Design review of a minibinder against LppP

The target was LppP, a putative lipoprotein from Mycobacterium tuberculosis.

Target sequence: CAWKPPTTRPSPPNTCKDSDGPTADTVRQAIAAVPIVVPGSKWVEITRGHTRNCRLHWVQIIPTIASQSTPQQLLFFDRNIPLGSPTRNPKPYITVLPAGDDTVTVQYQWQIGSDQECCPTGIGTVRFHIGSDGKLEALGSIPHQ

The site centred on the strand from Val44 to Arg48, together with Ile62, Pro63 and nearby loops. The binder was a helical miniprotein of 63 residues.

Starting sequence: DFAYLEGYLTPEVVKIFKDIKRKNPGLYFAEFFRLFARKVRKNHPKLTNYQLKFILALLRQRQ

The two are predicted to dock like this:
């Protein structure tokens, strides 16, 4: 019994072009700046997405040596401008939910009490958008930080 | 542990990846993954989306 990200509703068809997002060089440099947290491992991009207005992009990275509760990180971009990560430290059990027009909703989970690694019961969400100052802004508190 | 997923980097799966990449330059990740998952699942129907994303990440890392 292994933890799996929850099934989310199908997203609308993607209307953004690959060129609307960060370049390969921009993403590679952003990933390289994330400290290694699993010895002998490196960060790799496992998935990415964007808001429906194609402006706020995210890249999800995971260690090449990974477990069910492996730490993960998100990296946000305003098109090709890095906005950094939403949390200082990587977190386990990250799920990015289907995007809004200009917001990204992130679900975090965590183990509570005697929860098995497959089956965290802690859960919370937070939305992110690009604030008026051009920086990544959380709409509310990041859960379990 | 996902180490066993390296065993899915067979010539079949590598060819699927390369064919989609060649035929669909500039395709965004979500559409690329959908095509990749559909073709890989023909011979590996029990793989989850999470497992397939990890397999794809390993393929992309090697190029």
């Amino acid at each position: 019994c292994a933890w799996k990200p929850p099934t989310t509703r199908p997203s609308p068809p993607n209307t953004c072009k690959d060129s609307d997002g960060p370049t390969a060089d921009t993403v590679r440099q952003a990933i390289a700046a994330v400290p290694i947290v699993v010895p002998g491992s490196k960060w790799v991009e496992i998935t990415r997405g964007h808001t429906r207005n194609c402006r706020l992009h995210w890249v999800q990275i995971i260690p090449t040596i990974a477990s069910q509760s492996t730490p993960q990180q998100l990296l946000f971009f305003d098109r090709n401008i890095p906005l950094g990560s939403p949390t200082r430290n990587p977190k386990p059990y990250i799920t990015v939910l289907p995007a809004g027009d200009d917001t990204v909703t992130v679900q975090y989970q965590w183990q509570i009490g005697s929860d098995q690694e497959c089956c965290p019961t802690g859960i919370g969400t937070v939305r992110f958008h690009i604030g008026s100052d051009g920086k990544l802004e959380a709409l509310g508190s990041i859960p379990h930080q | 542990d996902f180490a066993y997923l390296e065993g899915y980097l067979t010539p079949e799966v590598v060819k699927i990846f390369k064919d989609i990449k060649r035929k669909n330059p500039g395709l965004y990740f979500a559409e690329f993954f959908r095509l990749f998952a559909r073709k890989v699942r023909k011979n590996h129907p029990k793989l989850t989306n999470y497992q397939l994303k990890f397999i794809l990440a390993l393929l992309r890392q090697r190029q």

All structures were modelled, and effects on binding were computed from them rather than measured. Each variant was built on the incumbent, the best design up to that point.

The first edit, tyrosine 50 to phenylalanine, was expected to strengthen the complex. In the binder's fourth helix, Tyr50 had rested against target Pro5 and Ile46, and Phe50 kept the Pro5 contact. This nonpolar patch probably suited a ring without a hydroxyl. The edit was carried forward.

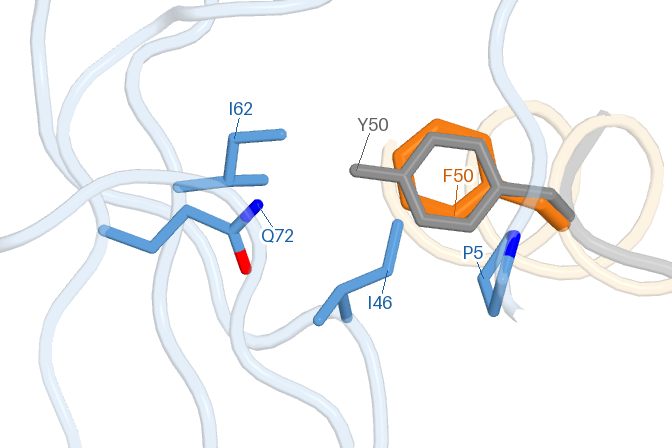
Binder tyrosine 50 (gray) to phenylalanine (orange), with target Pro5, Ile46, Ile62 and Gln72 in blue. Throughout, dashed lines are the polar contacts of just the one model drawn; the text follows the consensus of the predictions, so the two can differ.

With glutamine 51 to glutamate and glutamine 61 to aspartate, predicted affinity went up. Both lay in the fourth helix, but position 51 had no lasting target contact. Asp61 kept the glutamine's packing against target Lys42 and Val44 and added a salt bridge to Lys42, a likely though unisolated source of the gain. Both edits were kept.

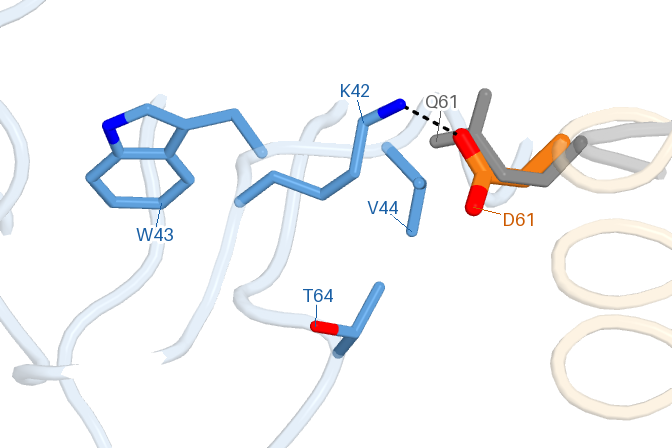
Glutamine 61 to aspartate, with target Lys42 and Val44.

After tyrosine 28 to glutamate, asparagine 49 to aspartate and arginine 60 to lysine, the interface was plausibly less stable. The binder's loop residue Tyr28 had lain against target Asn14, Arg48 and His50. Glutamate hydrogen-bonded to Asn14 but brought its negative charge near target Asp18. Binder position 60 lost its salt bridge to target Glu45, while position 49 stayed unengaged. The incumbent stood.

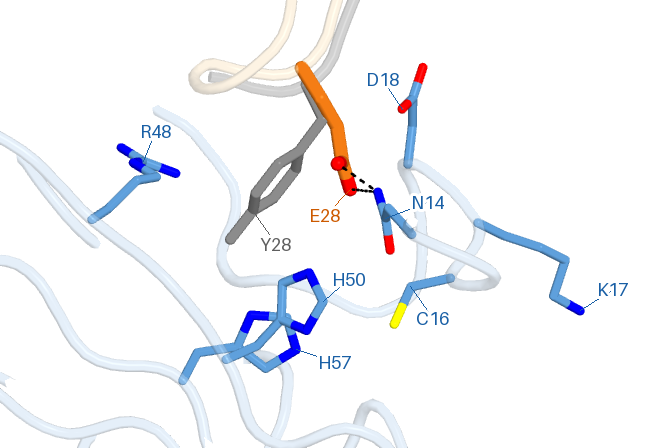
Tyrosine 28 to glutamate, with target Asn14, Asp18, Arg48 and His50.

Changing aspartate 1 to glutamine, glycine 26 to asparagine and aspartate 61 to asparagine was expected to weaken the complex. The binder's first residue lost a backbone hydrogen bond to target Ala66, and neutral Asn61 lost the salt bridge to target Lys42. Either loss could have mattered, while position 26 still only grazed target Asp18. None was kept.

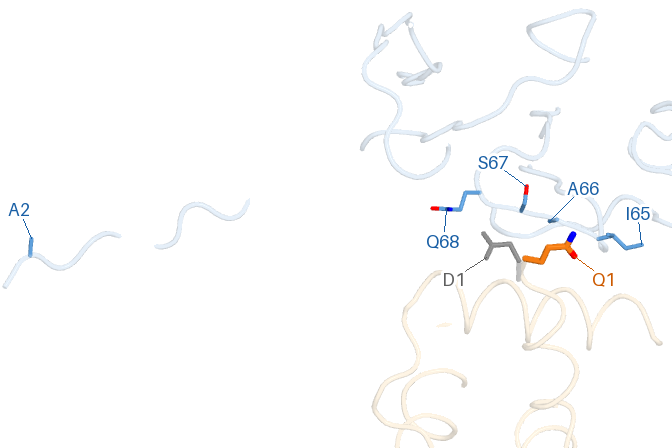
Aspartate 1 to glutamine, with target Ile65, Ala66 and Ser67.

For phenylalanine 2 to glutamine, phenylalanine 29 to glutamine and phenylalanine 54 to tyrosine, predicted affinity fell sharply. Binder Phe2 had covered the target loop from Ala66 to Gln68, Phe29 had met target Thr47 and Arg48, and Phe54 had sat against target Ile46 and Ile62. Added polarity may have undermined this packing, but the variant could not be placed reliably and was dropped.

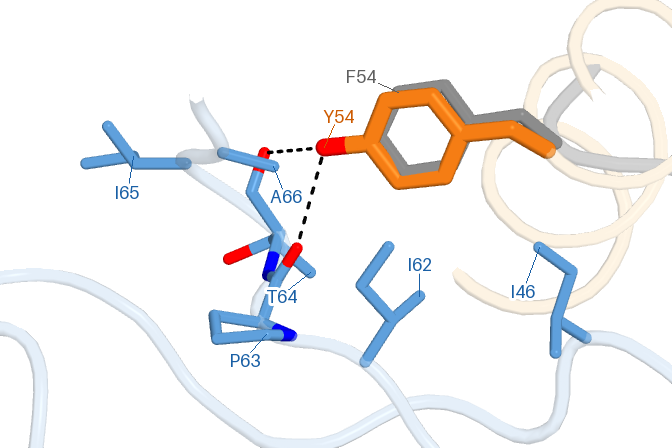
Phenylalanine 54 to tyrosine, with target Ile46, Ile62, Thr64 and Ala66.

Phenylalanine 29 to asparagine with glutamate 31 to tyrosine left the interface plausibly much less stable. These third-helix edits removed the ring against target Thr47 and Arg48 and put a bulkier residue where Glu31 had met target Asn14. No dependable binding arrangement emerged, and both were discarded.

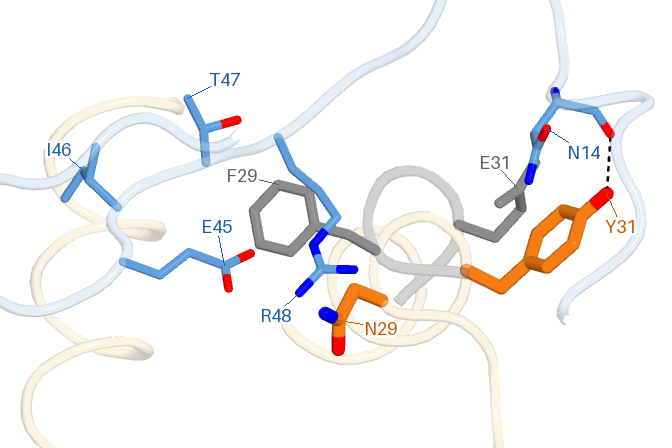
Phenylalanine 29 to asparagine and glutamate 31 to tyrosine, with target Asn14, Thr47 and Arg48.

Together, tyrosine 28 to asparagine, lysine 53 to leucine and alanine 57 to arginine were expected to weaken the complex greatly. All three positions had touched the target, with Lys53 along target Ile46 and Thr47 and Ala57 against target Val44. Lost packing or crowding by arginine could have been responsible, but the new placement was uncertain. The incumbent remained.

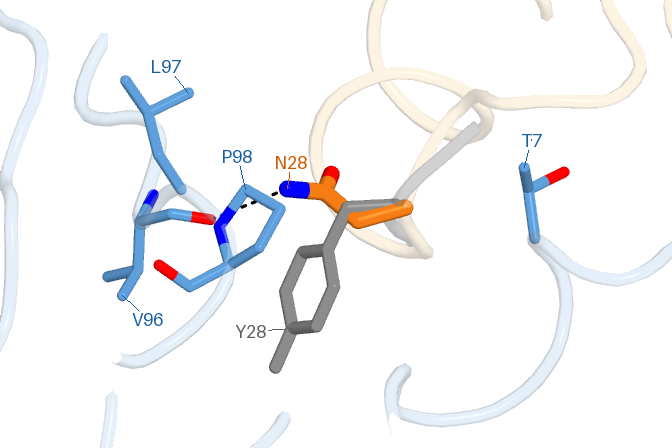
Tyrosine 28 to asparagine, with the old binder overlaid on the new pose near target Thr7, Val96, Leu97 and Pro98.

Predicted affinity for the glycine 26 to arginine variant stayed about the same. Glycine in this binder loop had brushed target Asp18, and arginine found no steady partner despite its complementary charge. Binder Tyr28 traded contact with target His50 for hydrogen bonds to the backbone of target Cys16 and Lys17. The edit was not adopted.

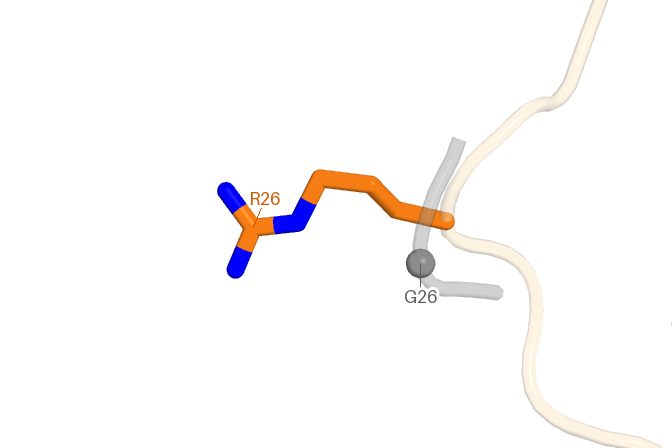
Glycine 26 to arginine, with no target residue near enough to draw.

After threonine 48 to serine and arginine 60 to lysine, the interface was plausibly about as stable as before. Binder Ser48 touched target Lys4 more lightly than threonine had. Lys60 preserved the salt bridge to target Glu45 without arginine's close approach to target Arg48, suggesting that either positive side chain could serve. The incumbent was retained.

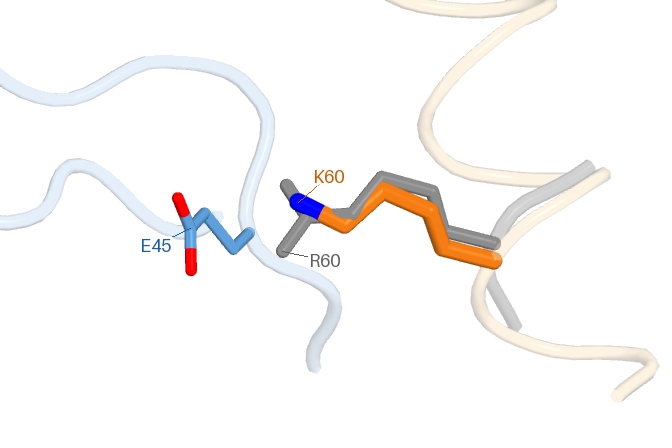
Arginine 60 to lysine, with target Glu45.

Combining glycine 26 to lysine, threonine 48 to serine and asparagine 49 to aspartate was expected to strengthen the complex. The contacts did not explain why: Lys26 only skimmed target Asp18, Ser48 only skimmed target Lys4, and Asp49 had no consistent partner. All three were carried forward.

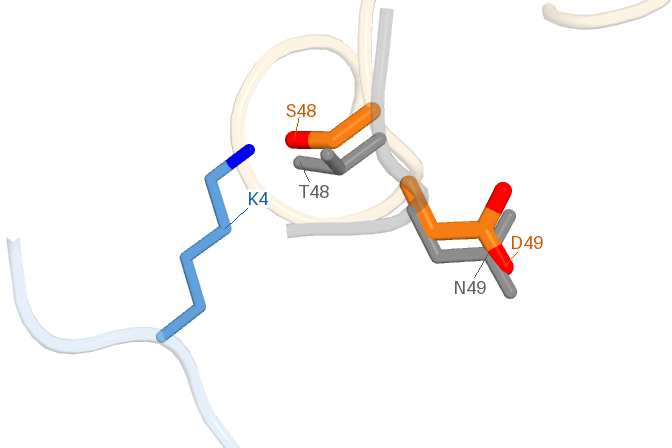
Threonine 48 to serine and asparagine 49 to aspartate, with target Lys4.

With valine 14 to isoleucine, tyrosine 28 to aspartate and aspartate 61 to glutamine, predicted affinity went down. In this incumbent, Tyr28 had packed against target Asn14 and hydrogen-bonded to the target backbone from Cys16 to Asp18. Aspartate kept none of that, and Gln61 gave up the salt bridge to target Lys42. Binder position 14 remained out of steady contact. A new salt bridge from Lys26 to target Asp18 apparently did not compensate, and the variant was set aside.

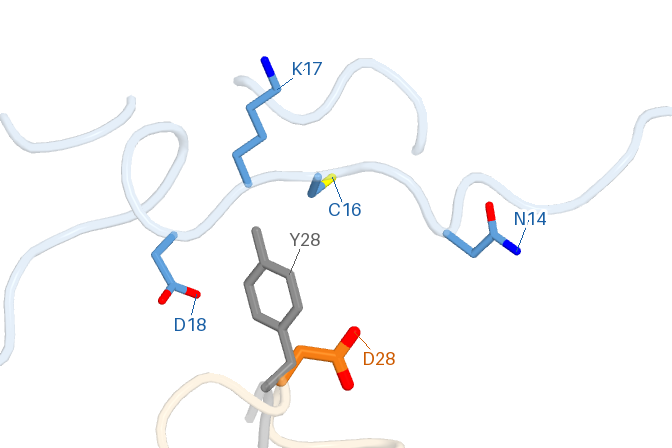
Tyrosine 28 to aspartate, with target Asn14, Cys16, Lys17 and Asp18.

Tyrosine 28 to glutamate alone made the interface plausibly less stable. The tyrosine's packing and hydrogen bonds disappeared, and a carboxylate again approached target Asp18. Lost contact, perhaps compounded by repulsion, was consistent with every acidic replacement here. Tyrosine stayed.

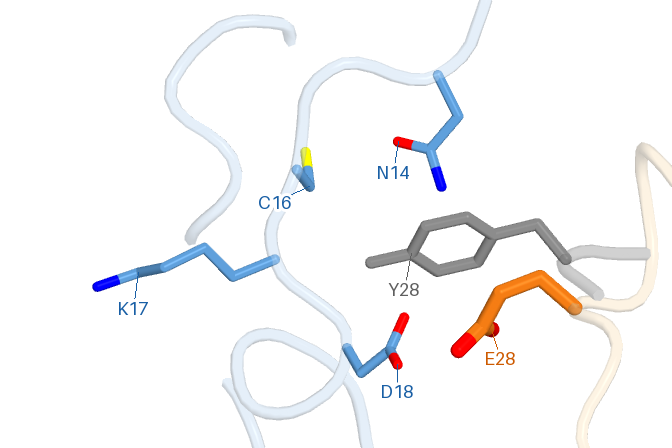
Tyrosine 28 to glutamate, with target Asn14, Cys16, Lys17 and Asp18.

Changing phenylalanine 2 to arginine, phenylalanine 29 to threonine and phenylalanine 54 to serine was expected to weaken the complex severely. Polar side chains replaced the rings covering the target's strands and its Ala66 loop, and the binder had no trustworthy placement. The rings probably mattered as a group, though their shares could not be separated. All three phenylalanines stayed.

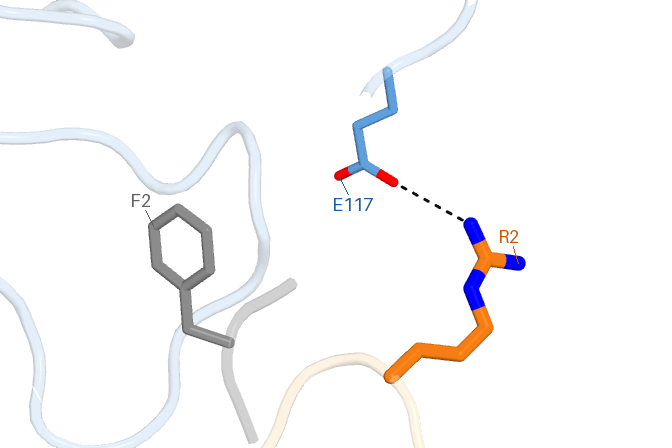
Phenylalanine 2 to arginine, with the old binder overlaid on the new pose near target Glu117.

For tyrosine 28 to phenylalanine, phenylalanine 50 to isoleucine and aspartate 61 to tryptophan, predicted affinity dropped steeply. The edits removed a hydrogen-bonding hydroxyl, the ring against target Pro5 and Ile62, and the charge paired with target Lys42. The resulting geometry was too uncertain to interpret, and none was retained.

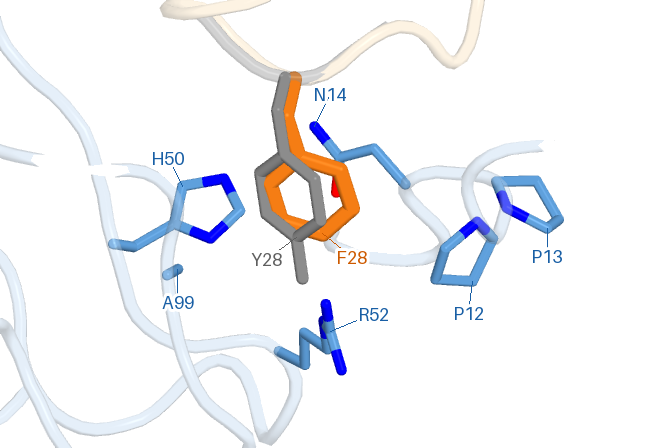
Tyrosine 28 to phenylalanine, with the old binder overlaid on the new pose near target Pro13, Asn14 and His50.

After lysine 53 to valine, the interface was plausibly far less stable. Lysine had reached from the fourth helix to target Ile46 and Thr47, whereas the variant found no convincing fit. A long, flexible side chain may have been needed, which would also agree with the earlier variant containing leucine here. Lysine was kept.

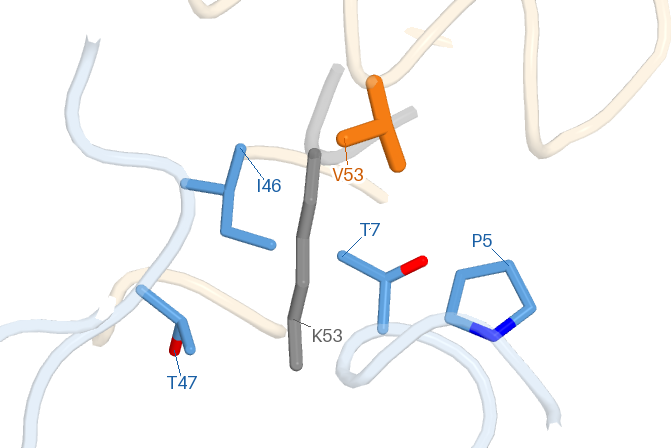
Lysine 53 to valine, with target Ile46 and Thr47.

Phenylalanine 29 to tyrosine was expected to weaken the complex greatly. The ring still met target Thr47 and Arg48 and even gained a hydrogen bond to the backbone of target Ile46, although binder Leu58 lost contact with target Thr64. Burying the hydroxyl may have cost more than the bond repaid, but the contacts did not explain so large an effect. The edit was rejected.

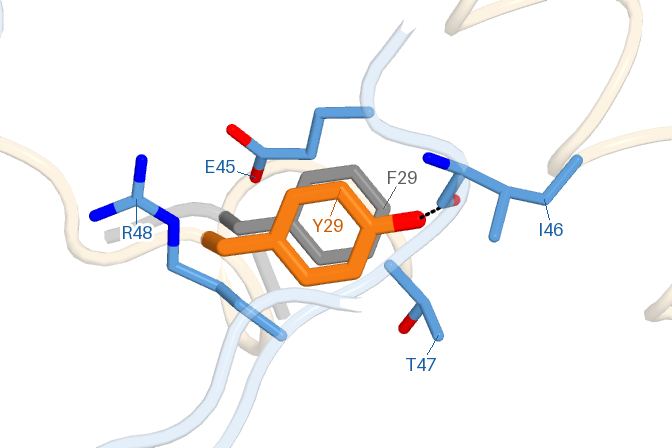
Phenylalanine 29 to tyrosine, with target Ile46, Thr47 and Arg48.

Predicted affinity for the aspartate 1 to serine variant went up. Both residues made only glancing contact with target Ala66 and Ser67. Elsewhere, target Ile46 gained contact with binder Phe50 and lost it with binder Ala57, which offered no clear explanation. The edit was kept.

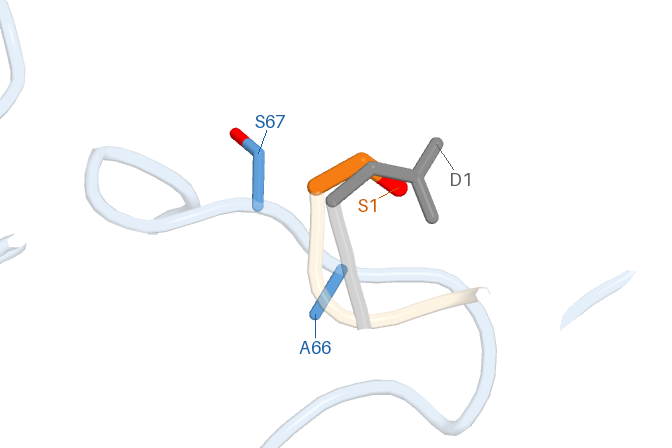
Aspartate 1 to serine, with target Ala66 and Ser67.

That variant was the best overall, with a confidently modelled interface and predicted binding far better than the starting design's. It differed from the start by Ser1, Lys26, Ser48, Asp49, Phe50, Glu51 and Asp61.

Final sequence: SFAYLEGYLTPEVVKIFKDIKRKNPKLYFAEFFRLFARKVRKNHPKLSDFELKFILALLRDRQ

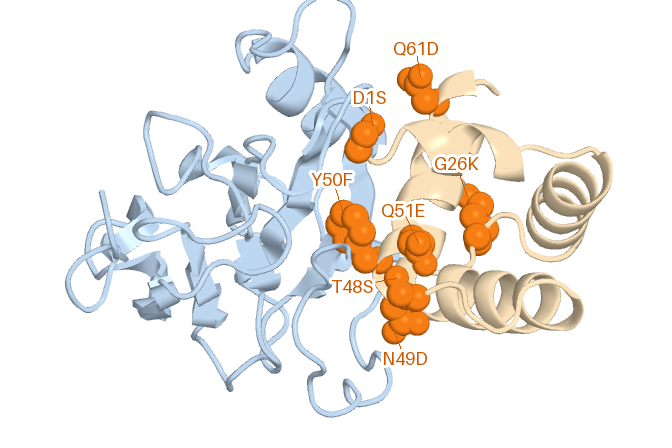
The final complex, with the target in pale blue, the binder in pale orange and side chains that differ from the start as orange spheres.

For this target, the predictions favored nonpolar rings across the site: binder Phe29 on target Thr47 and Arg48, Phe50 on target Pro5 and Ile46, Phe54 on target Ile46 and Ile62, and Phe2 on the target's Ala66 loop. Single edits favored phenylalanine over tyrosine at 29 and 50, while positions 2 and 54 were tested only in combination. The predictions also favored binder Tyr28 near target Asn14 and the long side chain of Lys53 across target Ile46 and Thr47. Charge pairing appeared useful at the end of the fourth helix, with arginine or lysine at 60 facing target Glu45 and aspartate at 61 facing target Lys42. The predictions argued against an acid at binder position 28, a shorter branched residue at 53, polar replacement of the phenylalanines as a group, and even one added hydroxyl at 29.